Mutational analysis of a minibinder against a Cleopatravirinae tail fiber protein

The site on this Cleopatravirinae tail fiber protein posed a problem of mixed chemistry. Its helices carried leucines, isoleucines and methionines interspersed with glutamines and charged residues, so a binder had to cover nonpolar surface without stranding the polar groups beside it. All structures and outcomes described here were computed, and no affinity was measured.

Target sequence (possibly one domain of the protein): MATDVIKIQANIVSKGDILVYARKKYTIVYTLHFGSTVQLQYDGGYFNFNEGRIVEIVDKRIEMPTIGFPNQIHPVFLPVENNMETLNIQNAIEAQRILLQKLEQMLDLQQLAPTEDGKIAIGNCNIRVDKASIVKAARDEMKVAASKSAELIKKL

Starting binder, 63 residues: DEEEEEEAFRKAFREHIAASGGNPREILEFLRDFNEYMARNGSSKRLLSFRSEAIQIFLELVQ

In each round, a script introduced mutations into the best design so far, termed the incumbent. The first incumbent was the starting binder, which could not be placed on the target with confidence.

1. The H16N, N35H and S52Q variant was predicted to bind far better than the start and became the incumbent. A defined complex emerged, in which Gln52 on binder helix 3 hydrogen-bonded to target Gln96, Ser149 and the Ala146 backbone while lying against Ile153. Glutamine reaches farther than serine and can both donate and accept hydrogen bonds, which plausibly suited this polar patch. Binder His35, on helix 2, rested on target Arg97, whereas Asn16, on helix 1, found no stable partner. The individual contributions could not be separated.

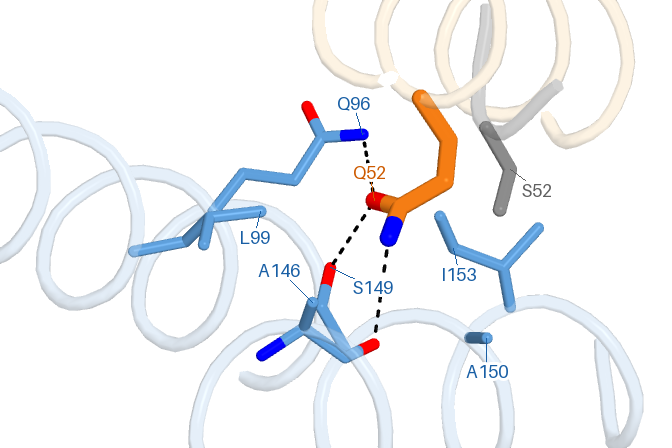
S52Q is shown near target Gln96, Ala146, Ser149 and Ile153, with the old side chain gray, the new one orange and target residues blue. Dashes in these pictures mark polar contacts in a single prediction; the discussion ignores those that don't recur across predictions.

2. The binder bearing A12M, E29R and S49A was predicted to underperform the incumbent and was discarded. On helix 1, Met12 lay against target Phe69 and Pro70, where alanine had met Gly68. Binder position 29 stayed clear of the target, and position 49 still only grazed target Ile153. The cost may have been indirect, since binder Gln52 lost its bond to the target Ala146 backbone and Ser43 left target Ile93.

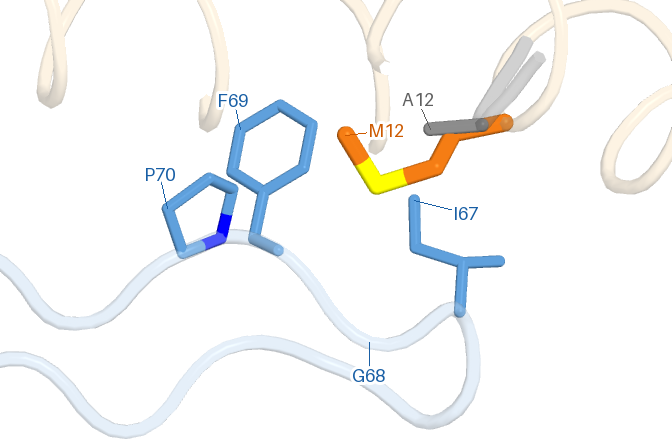
A12M is shown with target Gly68, Phe69 and Pro70.

3. With F9Y, A39V, Q56D and V62I, the binder was predicted to grip the target less well and was not kept. Binder Tyr9 lacked the contact that phenylalanine had made with target Phe69, and Ile62, late in helix 3, met target Met106 instead of Leu107. Val39 remained marginal, and Asp56 made no lasting contact. Binder Phe58 also left target Leu107, and Gln52 lost its backbone hydrogen bond, so no single cause stood out.

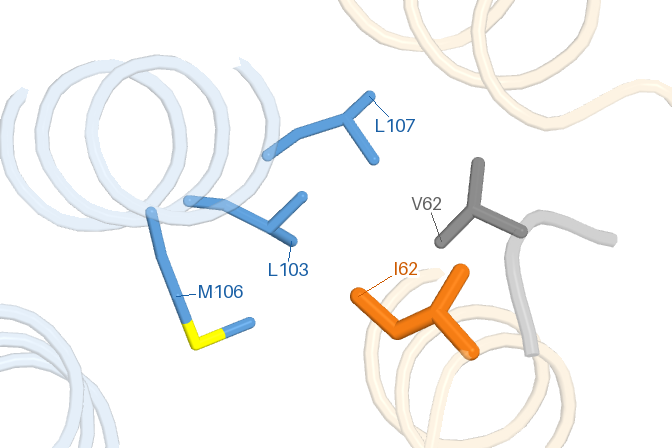
V62I is shown with target Leu103, Met106 and Leu107.

4. For the R25A, L31D, D33A and L48I variant, predicted binding was far worse, and the incumbent stood. No reliable complex remained. Binder Arg25, on helix 2, had formed a salt bridge with target Asp108 and a hydrogen bond with Gln111, neither available to an alanine side chain. L31D put a charge where leucine had covered target Leu100. Binder Asp33 had touched target Phe69, and Leu48 had nestled among target Ala92, Ile93 and Ile153. Any of these changes could have contributed.

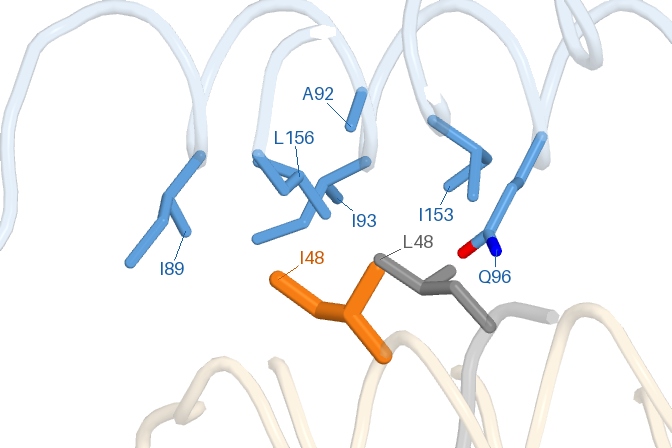
L48I is shown with target Ile89, Ala92, Ile93 and Ile153.

5. The binder bearing D1S, E36D and Y37R fell short of the incumbent in the prediction and was dropped. Binder positions 1 and 36 had no persistent contact before or after. On helix 2, Tyr37 had lain against target Phe69, an aromatic pairing that arginine did not replace. The binder shifted, gaining contacts through His35 but drawing Leu48 away from target Ala92 and Ile153, which may have outweighed the gain.

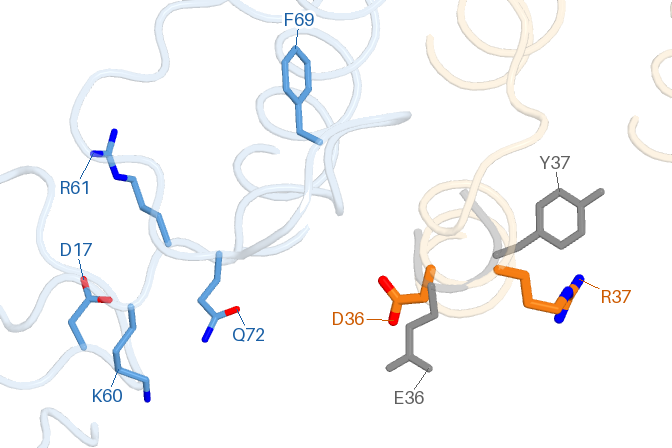
Y37R and E36D are shown with target Lys60, Arg61, Phe69 and Gln72.

6. With E4R and Y37R, the modelled grip was far weaker, and the variant was rejected. Binder position 4 was out of contact either way, and Arg37 again failed to engage target Phe69. The binder moved, parting its Leu31 from target Leu100 and its Leu48 from target Ala92. The recurrence cast suspicion on Y37R, although the contacts did not explain the larger decline.

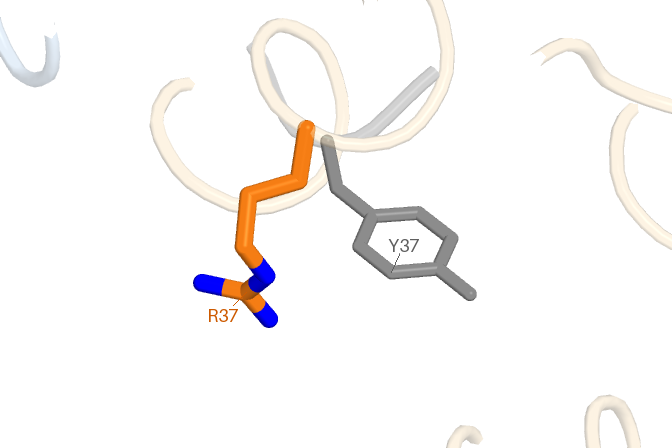
Y37R is shown with the old binder laid onto the new pose and no target residue close enough to draw.

7. The S49A and Q56R variant was predicted to bind far worse and was set aside. No dependable pose was found, although these helix 3 residues had only brushed the target, Ser49 at Ile153 and Gln56 at Ala146. Such slight contacts did not account for the result. S49A had now appeared in two unsuccessful variants, but never alone.

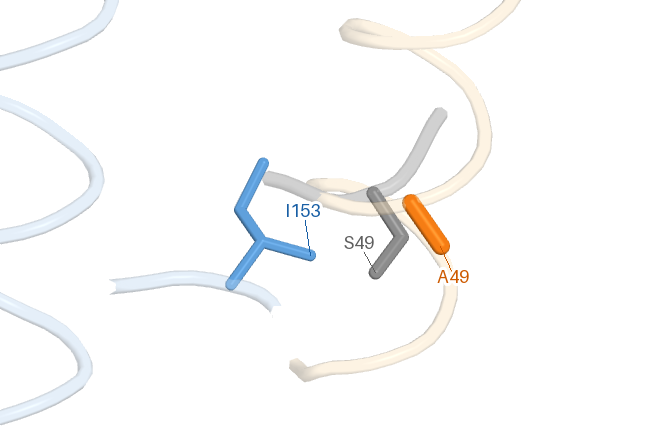
S49A is shown with target Ile153.

8. The binder bearing L28R, F34W and H35Y was computed to underperform the incumbent by a wide margin and was not retained. Its placement became uncertain. On helix 2, Leu28 had covered target Leu100 and Glu104, Phe34 had met target Phe69, and His35 had met target Arg97. A charge beside target Leu100 or crowding by the larger rings could have been responsible.

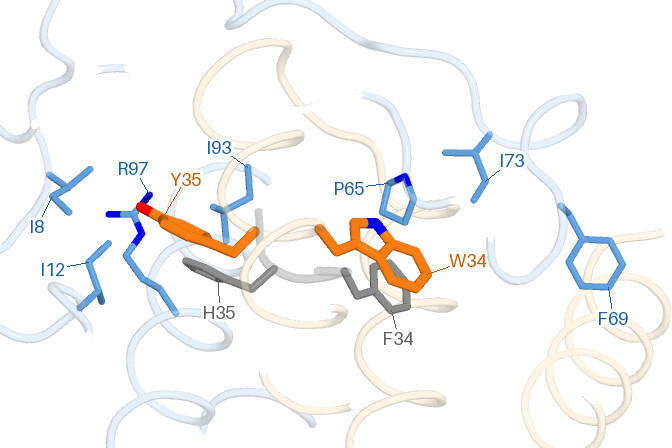
H35Y and F34W are shown with target Phe69, Ile93 and Arg97.

9. With R40Q and K45Y, the predicted grip was far poorer, and the incumbent was unchanged. The complex was no longer well defined. Binder Arg40 had only skimmed the target around Asp59 to Ile62, but Lys45, early in helix 3, had lain against the target's terminal Leu156 and hydrogen-bonded to its backbone. An amine suits an exposed chain end, so its removal was a plausible cause, though both mutations reduced positive charge.

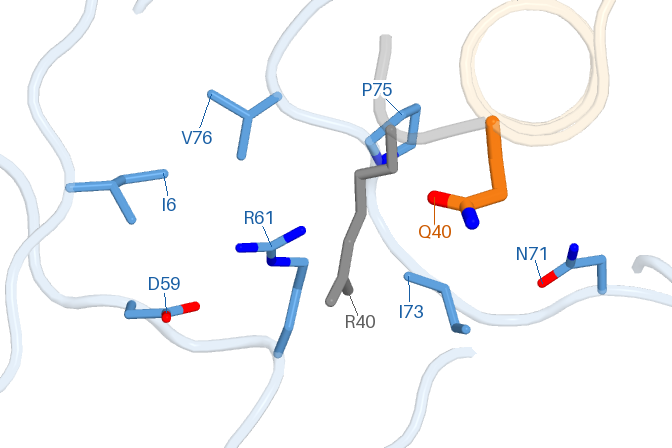
R40Q is shown with target Asp59, Arg61 and Val76.

10. For the S43P and K45L variant, binding was predicted to be worse, and neither mutation was kept. Pro43, in a binder loop, added target Ile89 to the existing Ile93 contact. Binder Leu45 still touched target Leu156 but had no side-chain donor for the hydrogen bond. The binder shifted, and its Gln52 lost the bond to target Ala146. Added nonpolar contact apparently did not compensate.

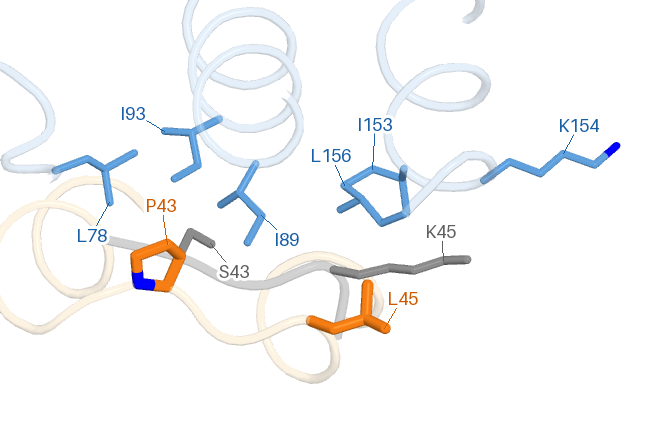
S43P and K45L are shown with target Ile89, Ile93 and Leu156.

11. The binder bearing A12V, L28D and Q56N ranked far below the incumbent in predicted binding and was discarded. It could not be placed reliably. Binder Ala12 and Gln56 had been peripheral, near target Gly68 and Ala146. L28D was the likeliest cause, because it put a carboxylate where leucine had met nonpolar target Leu100 and acidic Glu104.

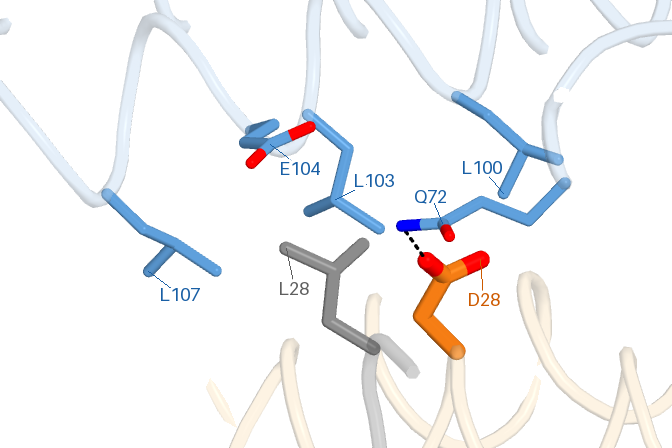
L28D is shown with target Leu100, Glu104 and Leu107.

12. With A12M and L59I, the binder was predicted to grip the target better and became the incumbent. Binder Met12 reached target Phe69 in place of Gly68. On helix 3, Ile59 kept leucine's partners, target Leu103 and Met142, perhaps fitting them more closely. Neither mutation could be credited alone, but the result showed that A12M, also present in round 2, was not inherently unfavorable.

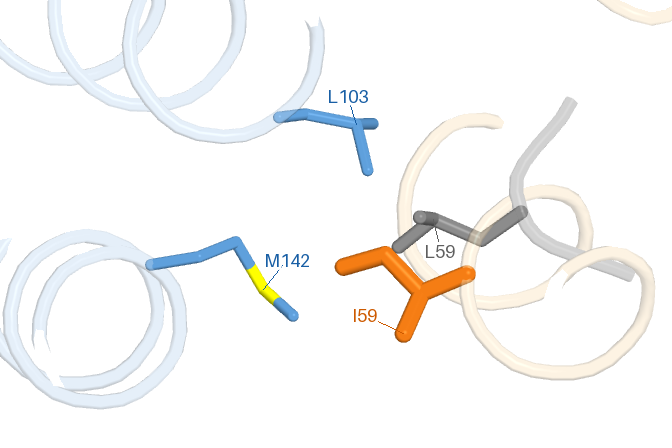
L59I is shown with target Leu103 and Met142.

13. The P24K, R51H and I55M variant was predicted to bind better still and took over as incumbent. Binder Lys24 just reached target Leu107. On helix 3, His51 preserved arginine's hydrogen bond to target Gln96, and Met55 stayed on target Leu99 and Leu100. The clearest gain was at binder His35, which now touched target Gln96 and bonded to the Ile93 and Arg97 backbones. Compact histidine and flexible methionine may have let helix 2 resettle, although binder Leu31 loosened from target Leu100 and Tyr37 left target Phe69.

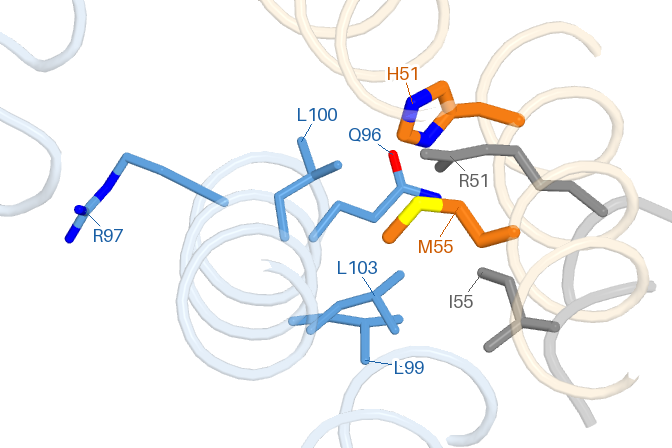
I55M and R51H are shown with target Gln96, Leu99 and Leu100.

14. The binder bearing L28H, R32Y and H51V was expected to underperform the incumbent and was rejected. Binder His28 gained a hydrogen bond to the target Leu100 backbone, and Tyr32 touched target Ser14 and Leu100. However, the salt bridge from binder Arg32 to target Glu104 disappeared, and Val51 could not reproduce histidine's hydrogen bond to target Gln96. These polar losses probably outweighed the new contacts.

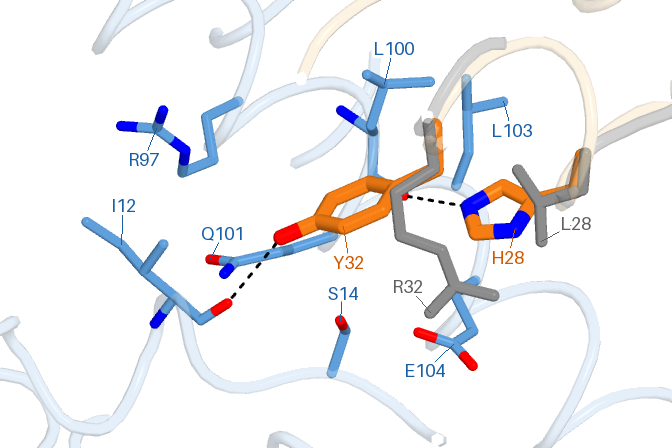
L28H and R32Y are shown with target Ser14, Leu100 and Glu104.

15. With F30K and L48F, the computed grip weakened, and the incumbent remained. Binder Lys30 newly touched target Ile67. Phe48 kept leucine's nonpolar partners and extended to target Leu156, but its backbone no longer bonded to target Gln96. The binder shifted, and its Gln52 lost packing against target Ser149, suggesting that the ring was too bulky despite its wider reach.

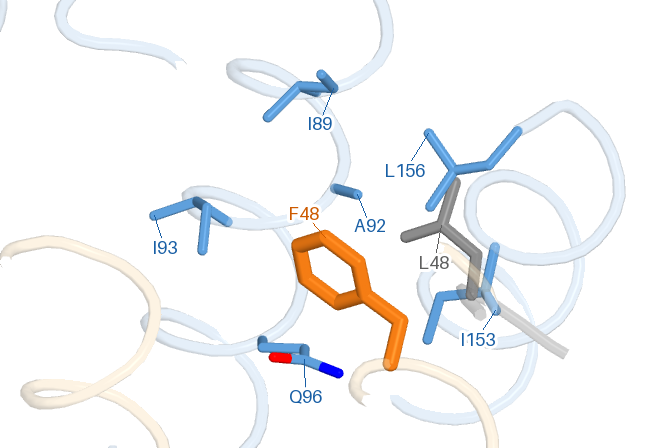
L48F is shown with target Ile89, Ile93, Gln96 and Ile153.

16. The L31K, F58Y and Q63E variant was predicted to bind worse and was dropped. Binder Lys31, like leucine, only grazed target Leu100. Tyr58 kept target Leu103 but lost Leu107, while the terminal Glu63 lay against target Arg139 without forming a salt bridge. Introducing a charge and a hydroxyl near target leucines may have been costly, but the contacts did not settle the cause.

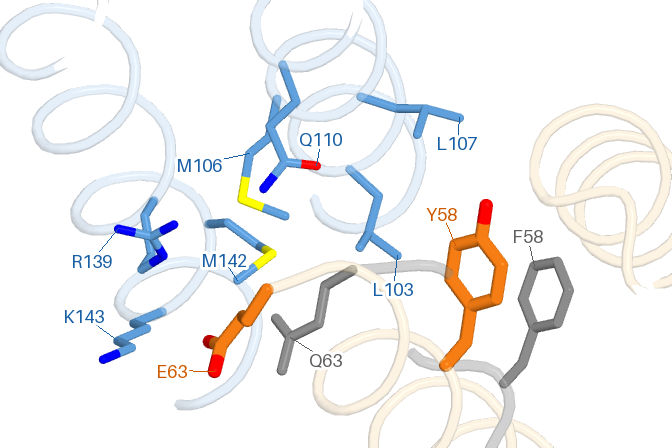
Q63E and F58Y are shown with target Leu103, Leu107 and Arg139.

17. The binder bearing M12V, R46N and I59M performed like the incumbent in the prediction and did not replace it. Binder positions 12 and 46 had no stable contact in either design. Met59 retained target Leu103 and Met142 and added Ala146, while binder Phe58 left target Leu107. Position 59 thus appeared to tolerate several aliphatic shapes.

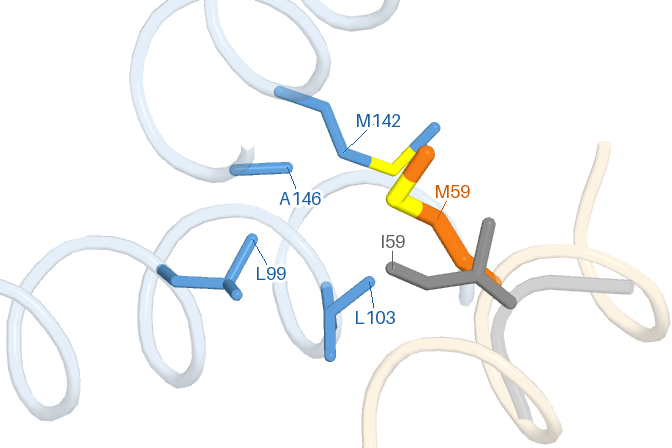
I59M is shown with target Leu103, Met142 and Ala146.

18. With M12I, L28K, S43Q and L48I, the binder was predicted to grip less well and was set aside. Binder Ile12 was marginal, Lys28 still lay on target Glu104, and Gln43 on target Ile93. Ile48 exchanged target Ala92 for Leu156. The binder shifted, and its Lys45 traded the Leu156 hydrogen bond for a salt bridge with target Glu85. Binder Arg25 lost its bonds to target Asp108 and Gln111, possibly the greater cost.

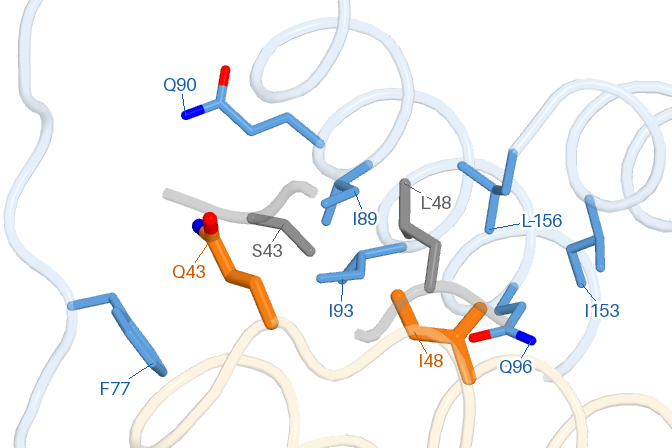
L48I and S43Q are shown with target Ile89, Ile93 and Ile153.

19. For the E5D, E29R, Q56N and F58L variant, predicted binding was better, and it became the incumbent. Binder positions 5, 29 and 56 remained without lasting contacts. Leu58 kept target Leu103 and gave up Leu107, as Tyr58 had, so that loss alone could not explain round 16. As the binder shifted, its Leu28 reached target Leu107, Arg32 met target Leu100, and Val62 met target Met142, although His35 lost its bond to the target Arg97 backbone. The smaller leucine may have permitted this reseating, but it was not tested alone.

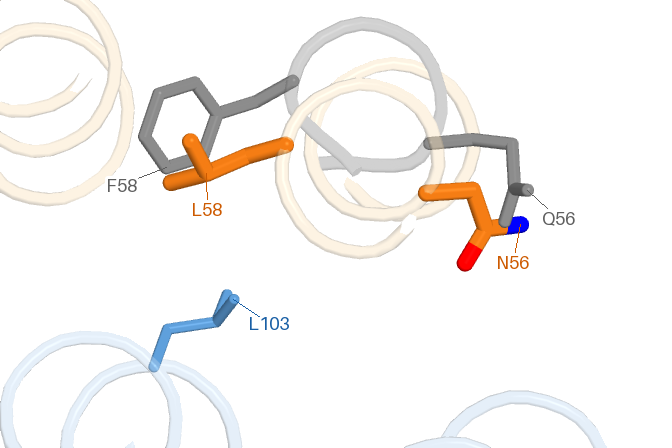
F58L and Q56N are shown with target Leu103, with the old binder laid onto the new pose.

The best design overall carried the mutations of rounds 1, 12, 13 and 19. It had a confidently modelled interface and was predicted to bind far better than the start.

Final binder: DEEEDEEAFRKMFRENIAASGGNKREILRFLRDFHEYMARNGSSKRLLSFHQEAMNILIELVQ

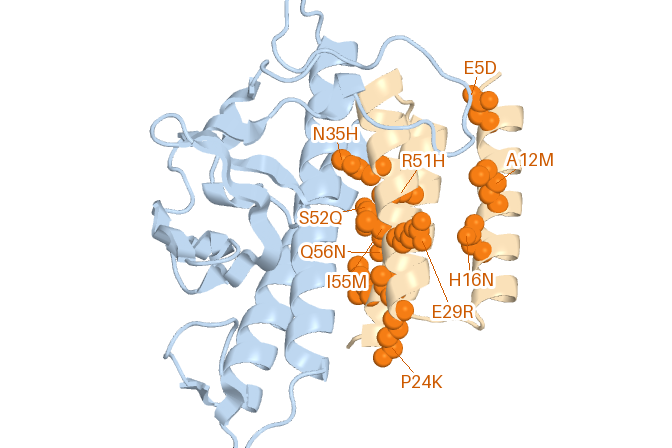
The whole final complex is shown with the target pale blue, the binder pale orange and side chains that differ from the start as orange spheres.

The predictions favored a binder that covered the target's nonpolar surface with aliphatic side chains from helices 2 and 3. Binder Leu48 sat among target Ile89, Ala92, Ile93 and Ile153, while Met55, Leu58, Ile59 and Val62 together covered target Leu99, Leu100, Leu103, Met106, Leu107 and Met142. Binder Leu28 and Lys24 also lay against target Leu107.

Around this core, the predictions favored matched polar partners. Binder His51 and Gln52 both hydrogen-bonded to target Gln96, with Gln52 also reaching Ser149, and binder His35 bonded to the target Ile93 backbone. Arginines at binder positions 25 and 32 paired with target Asp108 and Glu104, respectively, and binder Lys45 held the target's terminal Leu156.

The predictions disfavored variants with polar or charged residues at binder positions 28 and 31, isoleucine or phenylalanine at 48, alanine at 49 or arginine at 37, as well as those removing the polar groups at 25, 32, 45 or 51. Extra contacts were no guarantee of improvement when established hydrogen bonds or salt bridges were lost. Because every round combined mutations, these preferences remained inferences about individual positions.